The target was a DUF2007 domain-containing protein from Actinomycetota.

Target sequence: MSGTGPDLTVLEVVPTEAEAELICSLLQDAGIPAMQRQTTMGGGAADGFPAGGPREILVRAEQLSRARETLERQQRGAG

Starting nanobody, numbered sequentially along the chain: QVQLVEYGGGSVQAGGYLRLSCVASGSIASLAVTGWYRQAPGKERELVASIFSRGSTKYADSVKGRFTISRDNAKNTVYLQMNSLKPEDTAVYYCAAVLRRGTLTVYWGQGTQVTVSS

Structure prediction before any mutation:
Amino acid sequence: MSGTGPDLTVLEVVPTEAEAELICSLLQDAGIPAMQRQTTMGGGAADGFPAGGPREILVRAEQLSRARETLERQQRGAG
Amino acid sequence: QVQLVEYGGGSVQAGGYLRLSCVASGSIASLAVTGWYRQAPGKERELVASIFSRGSTKYADSVKGRFTISRDNAKNTVYLQMNSLKPEDTAVYYCAAVLRRGTLTVYWGQGTQVTVSS
Repeated sequence: MSGTGPDLTVLEVVPTEAEAELICSLLQDAGIPAMQRQTTMGGGAADGFPAGGPREILVRAEQLSRARETLERQQRGAG
Repeated sequence: QVQLVEYGGGSVQAGGYLRLSCVASGSIASLAVTGWYRQAPGKERELVASIFSRGSTKYADSVKGRFTISRDNAKNTVYLQMNSLKPEDTAVYYCAAVLRRGTLTVYWGQGTQVTVSS
């Protein structure tokens, strides 16, 4: 039993929801389930982040290494 | 780092077409993903289409069958062909890309206006 939900870990923190969406789409294209959530610290202008940010990008802990490797592999494949 | 510049915006009647171009200052082949976003007045920026370095594509449901994203590595350009345009497609369209060197960073263009009149 996986407890109260999947074991999620933060892959990356990005400034905006739009940026998180693009990165999640990259992971999903590679077959890696990903989600985003708002970090709570600044929810407004006080922390210097745009509205809707910052966002955490989350993957299952078991897929963290695969997620990082997949992103690295995408950088190599362009030739 | 990379700079992105959008071209091809303008005004068109409903049912018409436009092609947007996103030109990158660095090699577009080194981008993990390039996406087109749009933002209508008073609304949040939304992902319209994305193209990945391995060639796969993804579209928002609202544009499937009407819009096509493509890339030309030799010209360092990503295109958005927009057919069968509707007034609800009116927005500023932004190019965005993820360039992976060291850290994941999303780069944005300045945007280009698309206006569709009924």

The structures and binding effects described here all came from computational predictions of the complex, not from measurements.

## Trial 1: R100Y

The first mutation replaced Arg100 in the binder's CDR3 with tyrosine. The starting design had no reliable pose, so no contacts could be assigned to the arginine. R100Y was computed to be favorable, and the variant became the working design. Tyr100 lay against target residues Arg68, Leu71 and Glu72 and formed a backbone hydrogen bond to Gln75. Its broad ring probably suited a surface made of leucine and the aliphatic stems of charged side chains.

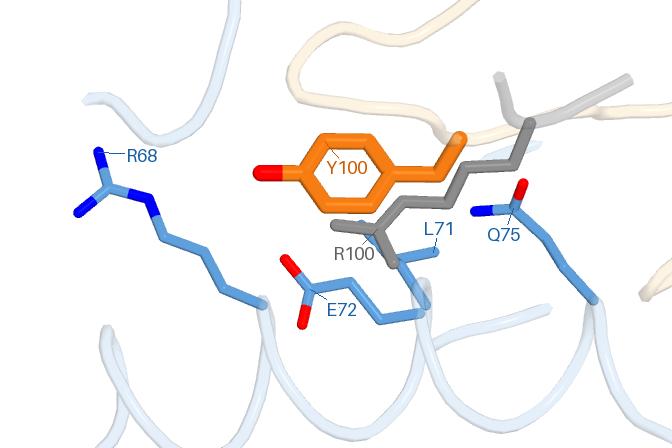
R100Y beside target Arg68, Leu71, Glu72 and Gln75, with the old side chain in gray, the new one in orange and target residues in blue. Dashes in these pictures mark polar contacts in a single prediction; the text goes by what most predictions agree on, which may be fewer bonds.

## Trial 2: S56Y

Ser56 in CDR2, which hydrogen-bonded to target Asp29, was changed to tyrosine. This was expected to reduce affinity, and the serine was kept. The variant could not be placed on the target with confidence. Tyrosine also carries a hydroxyl, but much farther from the backbone, perhaps too far to serve the same partner.

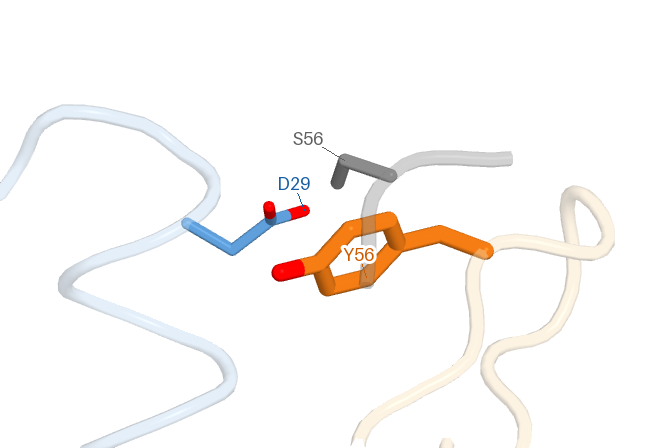
S56Y near target Asp29.

## Trial 3: L104F

Leu104 in CDR3 rested on target Glu12, Ile23 and Leu71. Its replacement by phenylalanine was computed to be strongly favorable and was carried forward. Phe104 kept those neighbors, reached target Leu11 and made a backbone hydrogen bond to Glu12. Elsewhere, binder Arg54 gained packing against target Asp29, while binder Ala32 lost contact with Gln74. The larger ring seemed to fill the hydrophobic site between the target's strand and helices more completely.

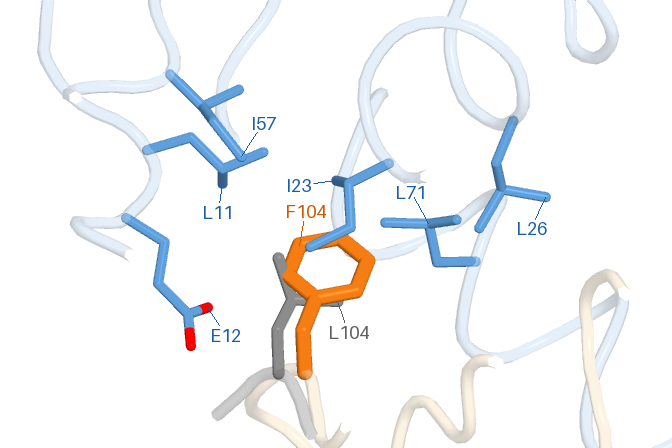
L104F among target Leu11, Glu12, Ile23, Leu26, Ile57 and Leu71.

## Trial 4: S56H/K58T

Two CDR2 residues changed together: Ser56, bonded to target Asp29, and Lys58, which only grazed target Ser25 and Gln28. The pair was computed to be about neutral and was not adopted. His56 preserved the hydrogen bond, and Thr58 had no persistent contact. Binder Phe104 gained target Leu26, but binder Arg54 lost its packing on Asp29. Histidine could apparently stand in for serine, although the two mutations were not assessed separately.

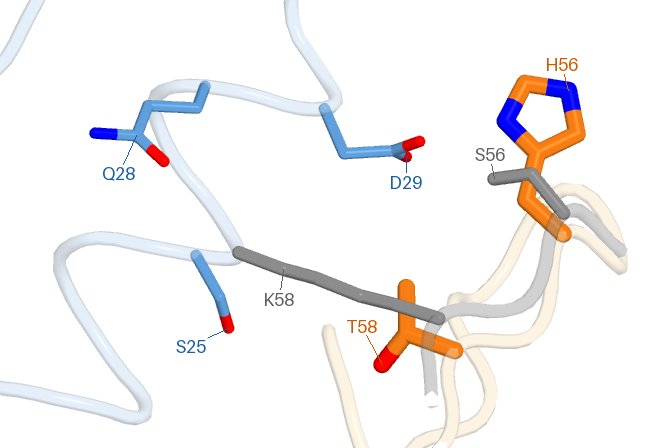
S56H/K58T with target Ser25, Gln28 and Asp29.

## Trial 5: T103R

Thr103 in CDR3 hydrogen-bonded to target Glu12. Substituting arginine left the expected affinity essentially unchanged, so threonine stayed. Despite their opposite charges, Arg103 and Glu12 hardly met, while binder Tyr100 added packing against target Gln75. A nearby opposite charge did not guarantee a salt bridge.

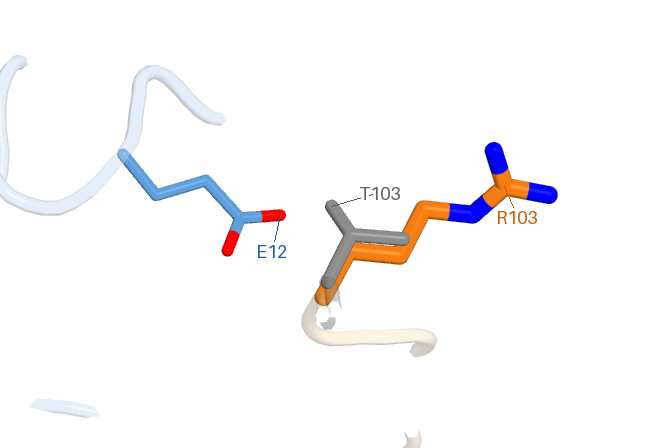
T103R beside target Glu12.

## Trial 6: A32I

Ala32 in CDR1, in contact with target Leu26, was enlarged to isoleucine. The mutation was expected to enhance affinity and joined the working design. Ile32 retained Leu26 and extended to target Gln74 and Gln75. Binder Leu47 and Ser53 also settled against target Leu22 and Ala78, respectively. The branched side chain probably bridged space between the target's helices that a methyl group had left open.

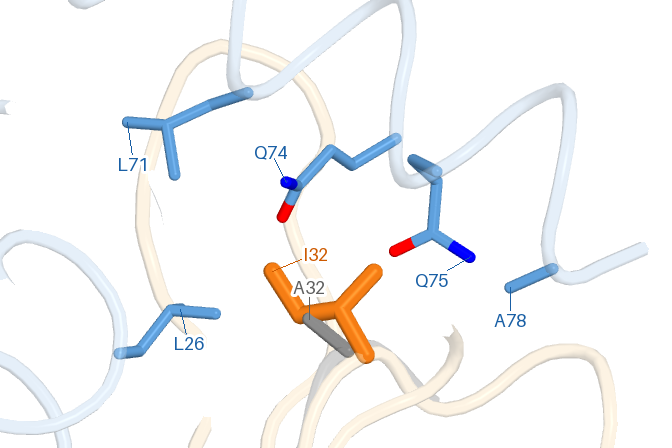
A32I with target Leu26, Leu71, Gln74, Gln75 and Ala78.

## Trial 7: T103R

With Ile32 in place, binder Thr103 still bonded to target Glu12, and arginine was tried again. The computed effect was negligible, and the working design stood. Arg103 only brushed the glutamate, suggesting that the threonine's hydrogen bond contributed little.

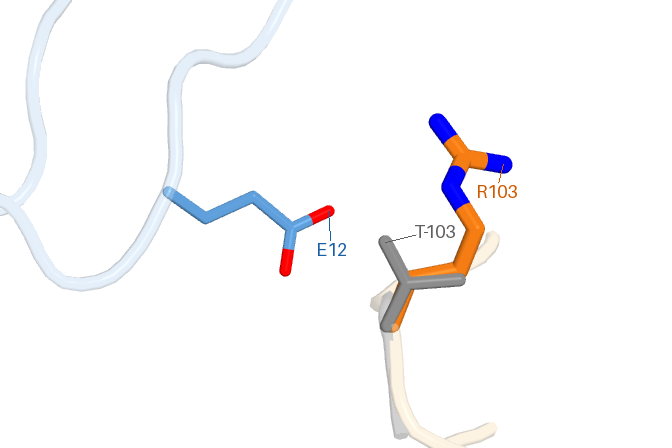
T103R and target Glu12.

## Trial 8: I28T

Ile28 in CDR1, which had no steady contact with the target, became threonine. The change was computed to be unfavorable and was dropped. Thr28 made no steady contact either, yet binder Ser53 lost target Ala78, and binder Arg54 lost its hydrogen bond to the Asp29 backbone. The effect was presumably indirect, perhaps because isoleucine helped support the loop.

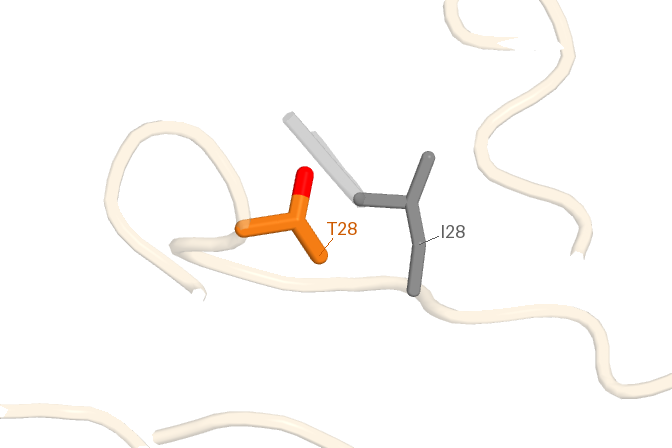
I28T, with the old binder laid onto the new pose and no target residue close enough to be drawn.

## Trial 9: V106K

Val106 in CDR3 packed against target Glu19 and was mutated to lysine. A large reduction in affinity was expected, and valine was retained. Instead of pairing with Glu19, the binder took a different pose in which Lys106 just reached target Gly42. The valine had probably been covering the nonpolar stem of the glutamate, a role poorly suited to a long, charged side chain.

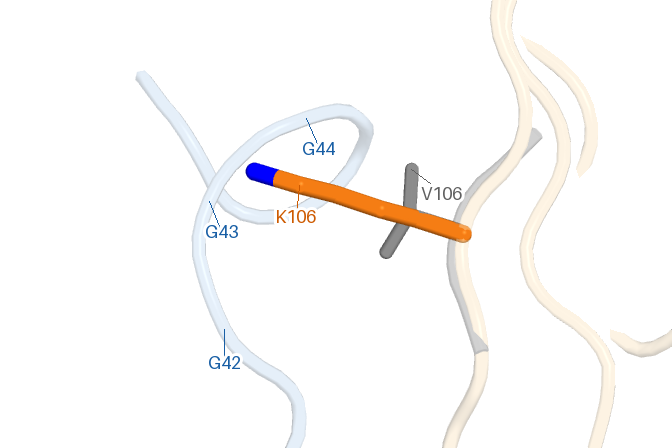
V106K near target Gly42, Gly43 and Gly44, with the old binder laid onto the new pose.

## Trial 10: Y100S

Binder Tyr100 now lay on target Leu71 and Glu72, with its backbone hydrogen bond to Gln75. Shortening it to serine was computed to be highly unfavorable, so tyrosine remained. No dependable pose emerged. Serine kept a hydroxyl but lacked the ring, which pointed to packing as the tyrosine's main contribution.

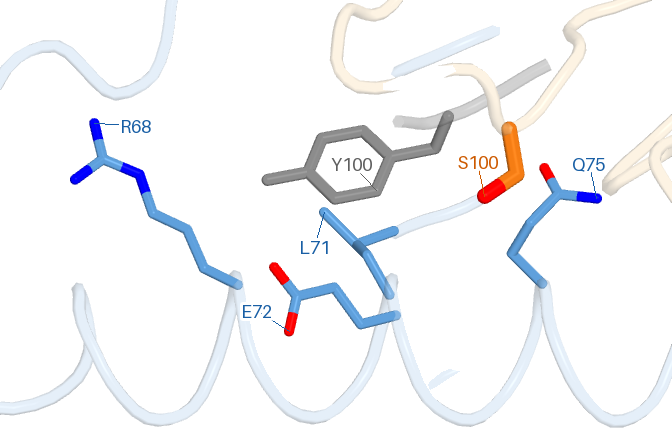
Y100S with target Arg68, Leu71, Glu72 and Gln75, the variant laid onto the earlier design's pose.

## Trial 11: Y100D

The same tyrosine, engaging target Leu71, Glu72 and Gln75, was next replaced by aspartate. This was expected to reduce affinity sharply and was rejected. The model again found no convincing pose. Aspartate offered little surface to cover Leu71 and may also have been repelled by Glu72.

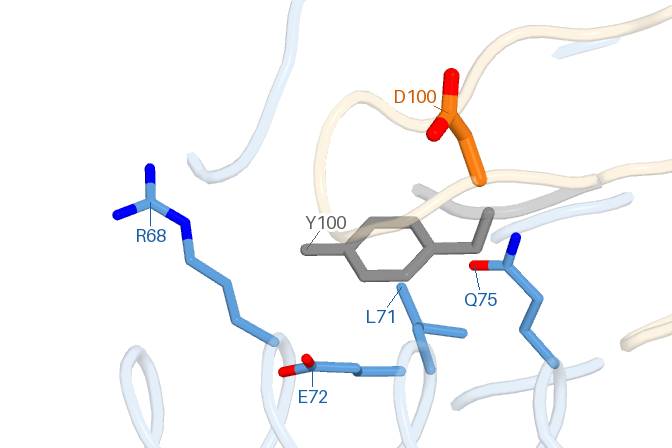
Y100D with target Arg68, Leu71, Glu72 and Gln75.

## Trial 12: R54H/K58H

In CDR2, Arg54 packed against target Asp29, formed a salt bridge with it and hydrogen-bonded to its backbone, whereas Lys58 skimmed target Ser25 and Gln28. Changing both to histidine was computed to be unfavorable, and neither mutation was kept. His54 made only a hydrogen bond to Asp29, His58 had no lasting contact, and binder Leu47 lost target Leu22. Loss of the salt bridge was a plausible cause, since histidine is shorter and usually uncharged, but the paired change could not establish this.

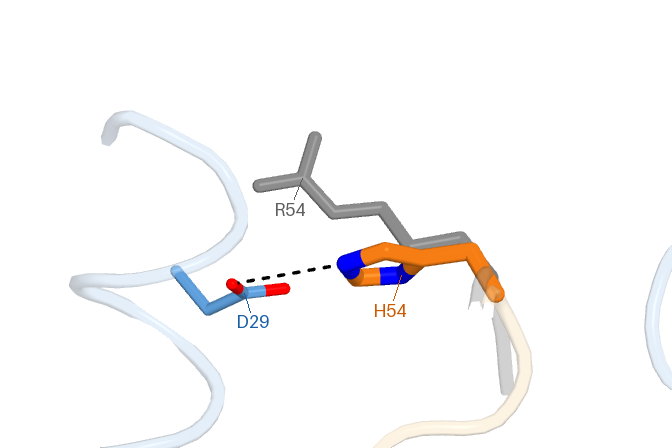
R54H beside target Asp29.

## Trial 13: V33A/L99I

Val33 in CDR1 sat on target Leu22 and Leu26, and Leu99 in CDR3 lightly touched target Gln75. Replacing them with alanine and isoleucine, respectively, was expected to enhance affinity, and both entered the working design. Each new residue kept its predecessor's contacts, while binder Ser53 lost target Ala78. The contacts did not explain the gain, and neither mutation could be credited alone.

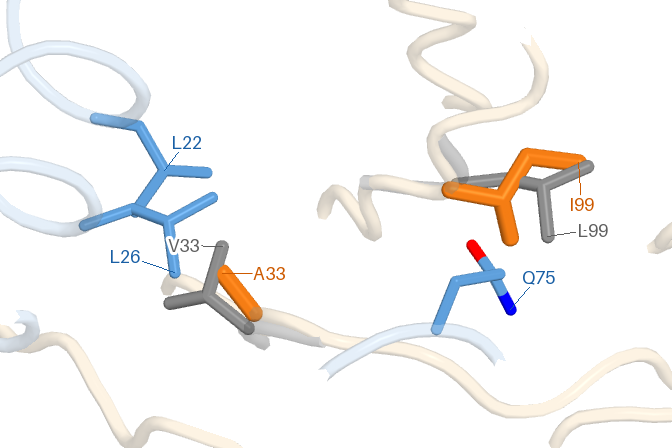
V33A/L99I with target Leu22, Leu26 and Gln75.

## Trial 14: T103R

Arginine was substituted for binder Thr103, still bonded to target Glu12, in the updated design. No appreciable change in affinity was expected, and threonine was left in place. Arg103 made only marginal contact with Glu12. In CDR1, Ala29 gained a backbone-to-backbone hydrogen bond with target Gly79, while Ser30 lost its hydrogen bond and packing with target Ala78. Position 103 thus appeared indifferent to this exchange in every background tried.

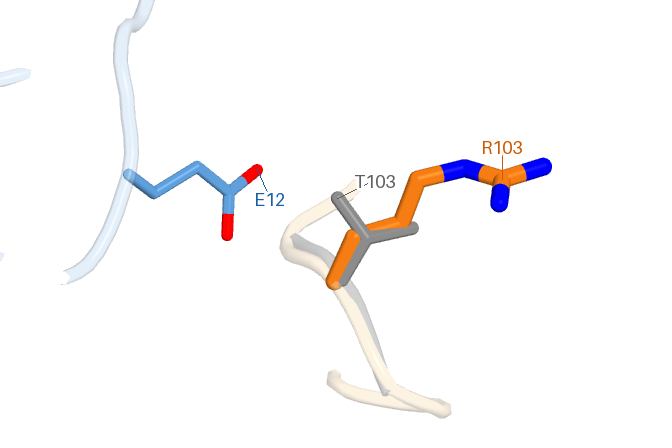
T103R next to target Glu12.

## Trial 15: F52N

Phe52 in CDR2, which covered target Ser25, Leu26 and Asp29, was replaced by asparagine. The mutation was computed to be strongly unfavorable and was discarded. Asn52 scarcely reached Leu26 and Asp29. Binder Leu47 also lost target Glu21 and Leu22, and binder Arg54 lost its bond to the Asp29 backbone. A small polar amide probably could not replace the ring that seated this side of the binder on the helix.

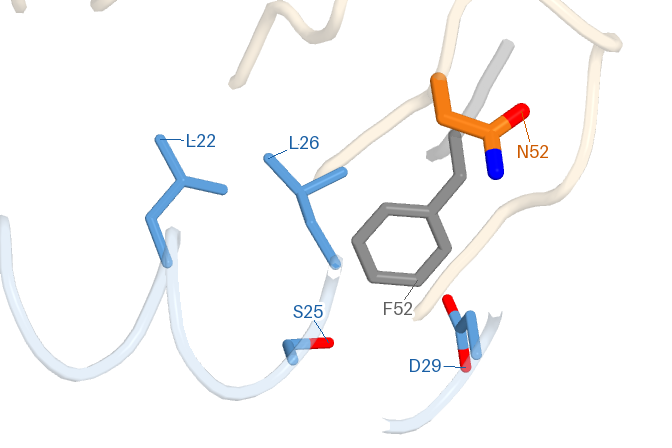
F52N with target Leu22, Ser25, Leu26 and Asp29.

## Trial 16: T34E

Thr34 in CDR1 had only slight contact with target Leu22. Glutamate here was expected to reduce affinity greatly, and the working design was unchanged. Glu34 formed a salt bridge with target Arg76, which also made a backbone hydrogen bond with binder Ala29 but lay close to the like-charged binder Arg71. Binder Ser53 bonded to the backbone of target Gln74, while binder Ser30 lost Gln75 and Ala78. A charge beside Leu22 was likely unwelcome, and the new bonds seemed to reflect a poorer arrangement.

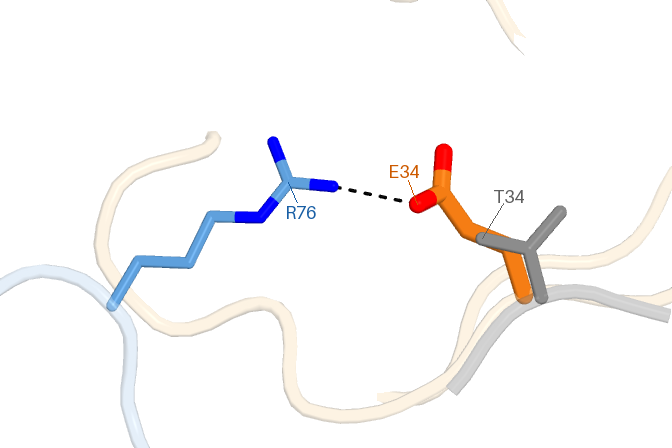
T34E with target Arg76.

## Trial 17: Y100D

Aspartate was tried in the current design in place of binder Tyr100, which still contacted target Leu71, Glu72 and Gln75. The computed effect was severely unfavorable, so tyrosine was kept. This time there was a pose, with Asp100 against target Gln74. Binder Lys58 formed a salt bridge with target Glu21, and binder Val98 and Val106 met Leu26 and Ile23, respectively, but binder Ser30 lost Gln75 and Ala78. The rearranged contacts apparently could not make up for the missing ring.

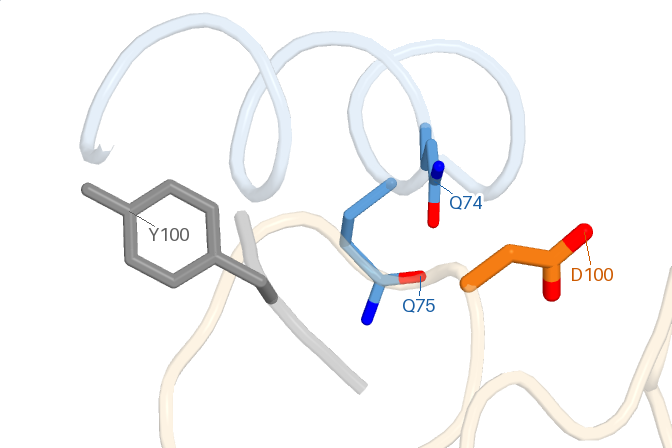
Y100D with target Gln74 and Gln75, the old binder laid onto the new pose.

## Trial 18: L31P

Leu31 in CDR1, at the fringe of target Ala78, was mutated to proline. The change was computed to be favorable and was incorporated into the working design. Pro31 touched Ala78 just as lightly, so contacts did not account for the result. Proline restricts the backbone and may have steadied the loop between binder Ser30 and Ile32.

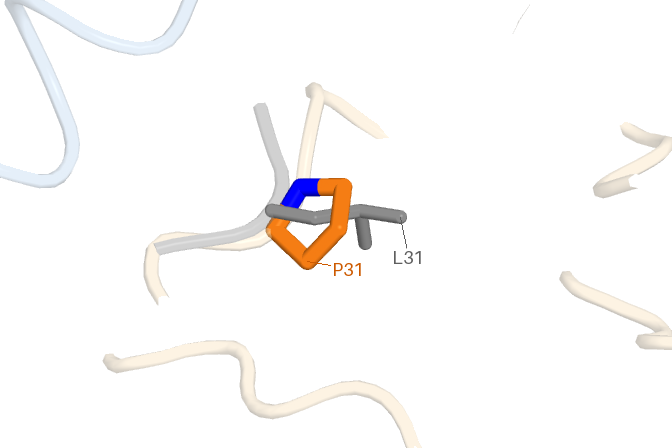
L31P, with no target residue close enough to be drawn.

## Trial 19: Y100K

Binder Tyr100, packed on target Leu71 and Glu72 and bonded to Gln75, was exchanged for lysine. This was expected to reduce affinity and was not retained. Lys100 kept Leu71 and the backbone hydrogen bond and formed a salt bridge with target Glu12. Binder Thr103 traded its hydrogen bond to Glu12 for packing, binder Val98 gained target Ile23, and binder Phe104 lost target Leu11. The penalty was smaller than with serine or aspartate, probably because the long lysine chain supplied part of the ring's packing.

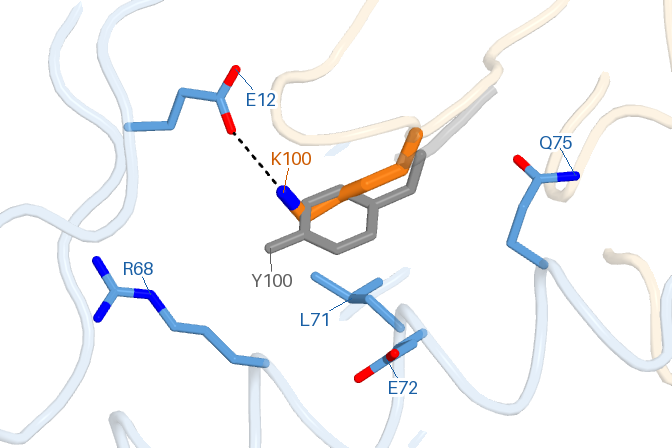
Y100K with target Glu12, Arg68, Leu71, Glu72 and Gln75.

## The final design

The best design overall carried L31P/A32I/V33A/L99I/R100Y/L104F. It had a confidently predicted interface and was expected to have much greater affinity than the starting nanobody.

Final sequence: QVQLVEYGGGSVQAGGYLRLSCVASGSIASPIATGWYRQAPGKERELVASIFSRGSTKYADSVKGRFTISRDNAKNTVYLQMNSLKPEDTAVYYCAAVIYRGTFTVYWGQGTQVTVSS

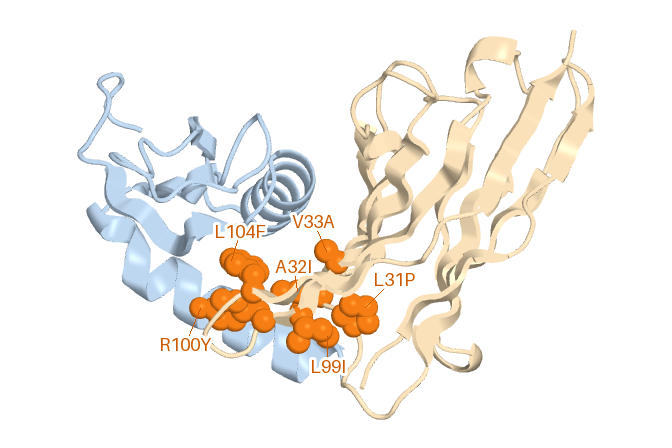
The final complex, with the target in pale blue, the binder in pale orange and side chains that differ from the start as orange spheres.

## What the target wants from a binder

The predictions favored broad nonpolar coverage of the target's helices and adjoining strand, carried by aromatic binder residues: Phe104 on target Leu11, Glu12, Ile23 and Leu71, Tyr100 on Leu71 and Glu72, and Phe52 on Ser25, Leu26 and Asp29. Aliphatic binder residues filled in around them, with Ile32 on target Leu26, Gln74 and Gln75, Ala33 on Leu22 and Leu26, and Val106 on Glu19. Proline was preferred at binder position 31 and isoleucine at 28, probably for loop structure. Framework residues Tyr37, Leu47 and Trp108 covered the target helix from Ala18 to Leu22 but were never varied.

Among polar contacts, the models favored arginine at binder position 54 and a compact hydrogen-bond donor at 56, both facing target Asp29. Position 103 accepted threonine or arginine. The predictions argued against small polar residues at binder positions 52 and 100, tyrosine at 56, and the charged substitutions tried at 34, 100 and 106. Even where those charges formed new salt bridges, the computed affinity fell.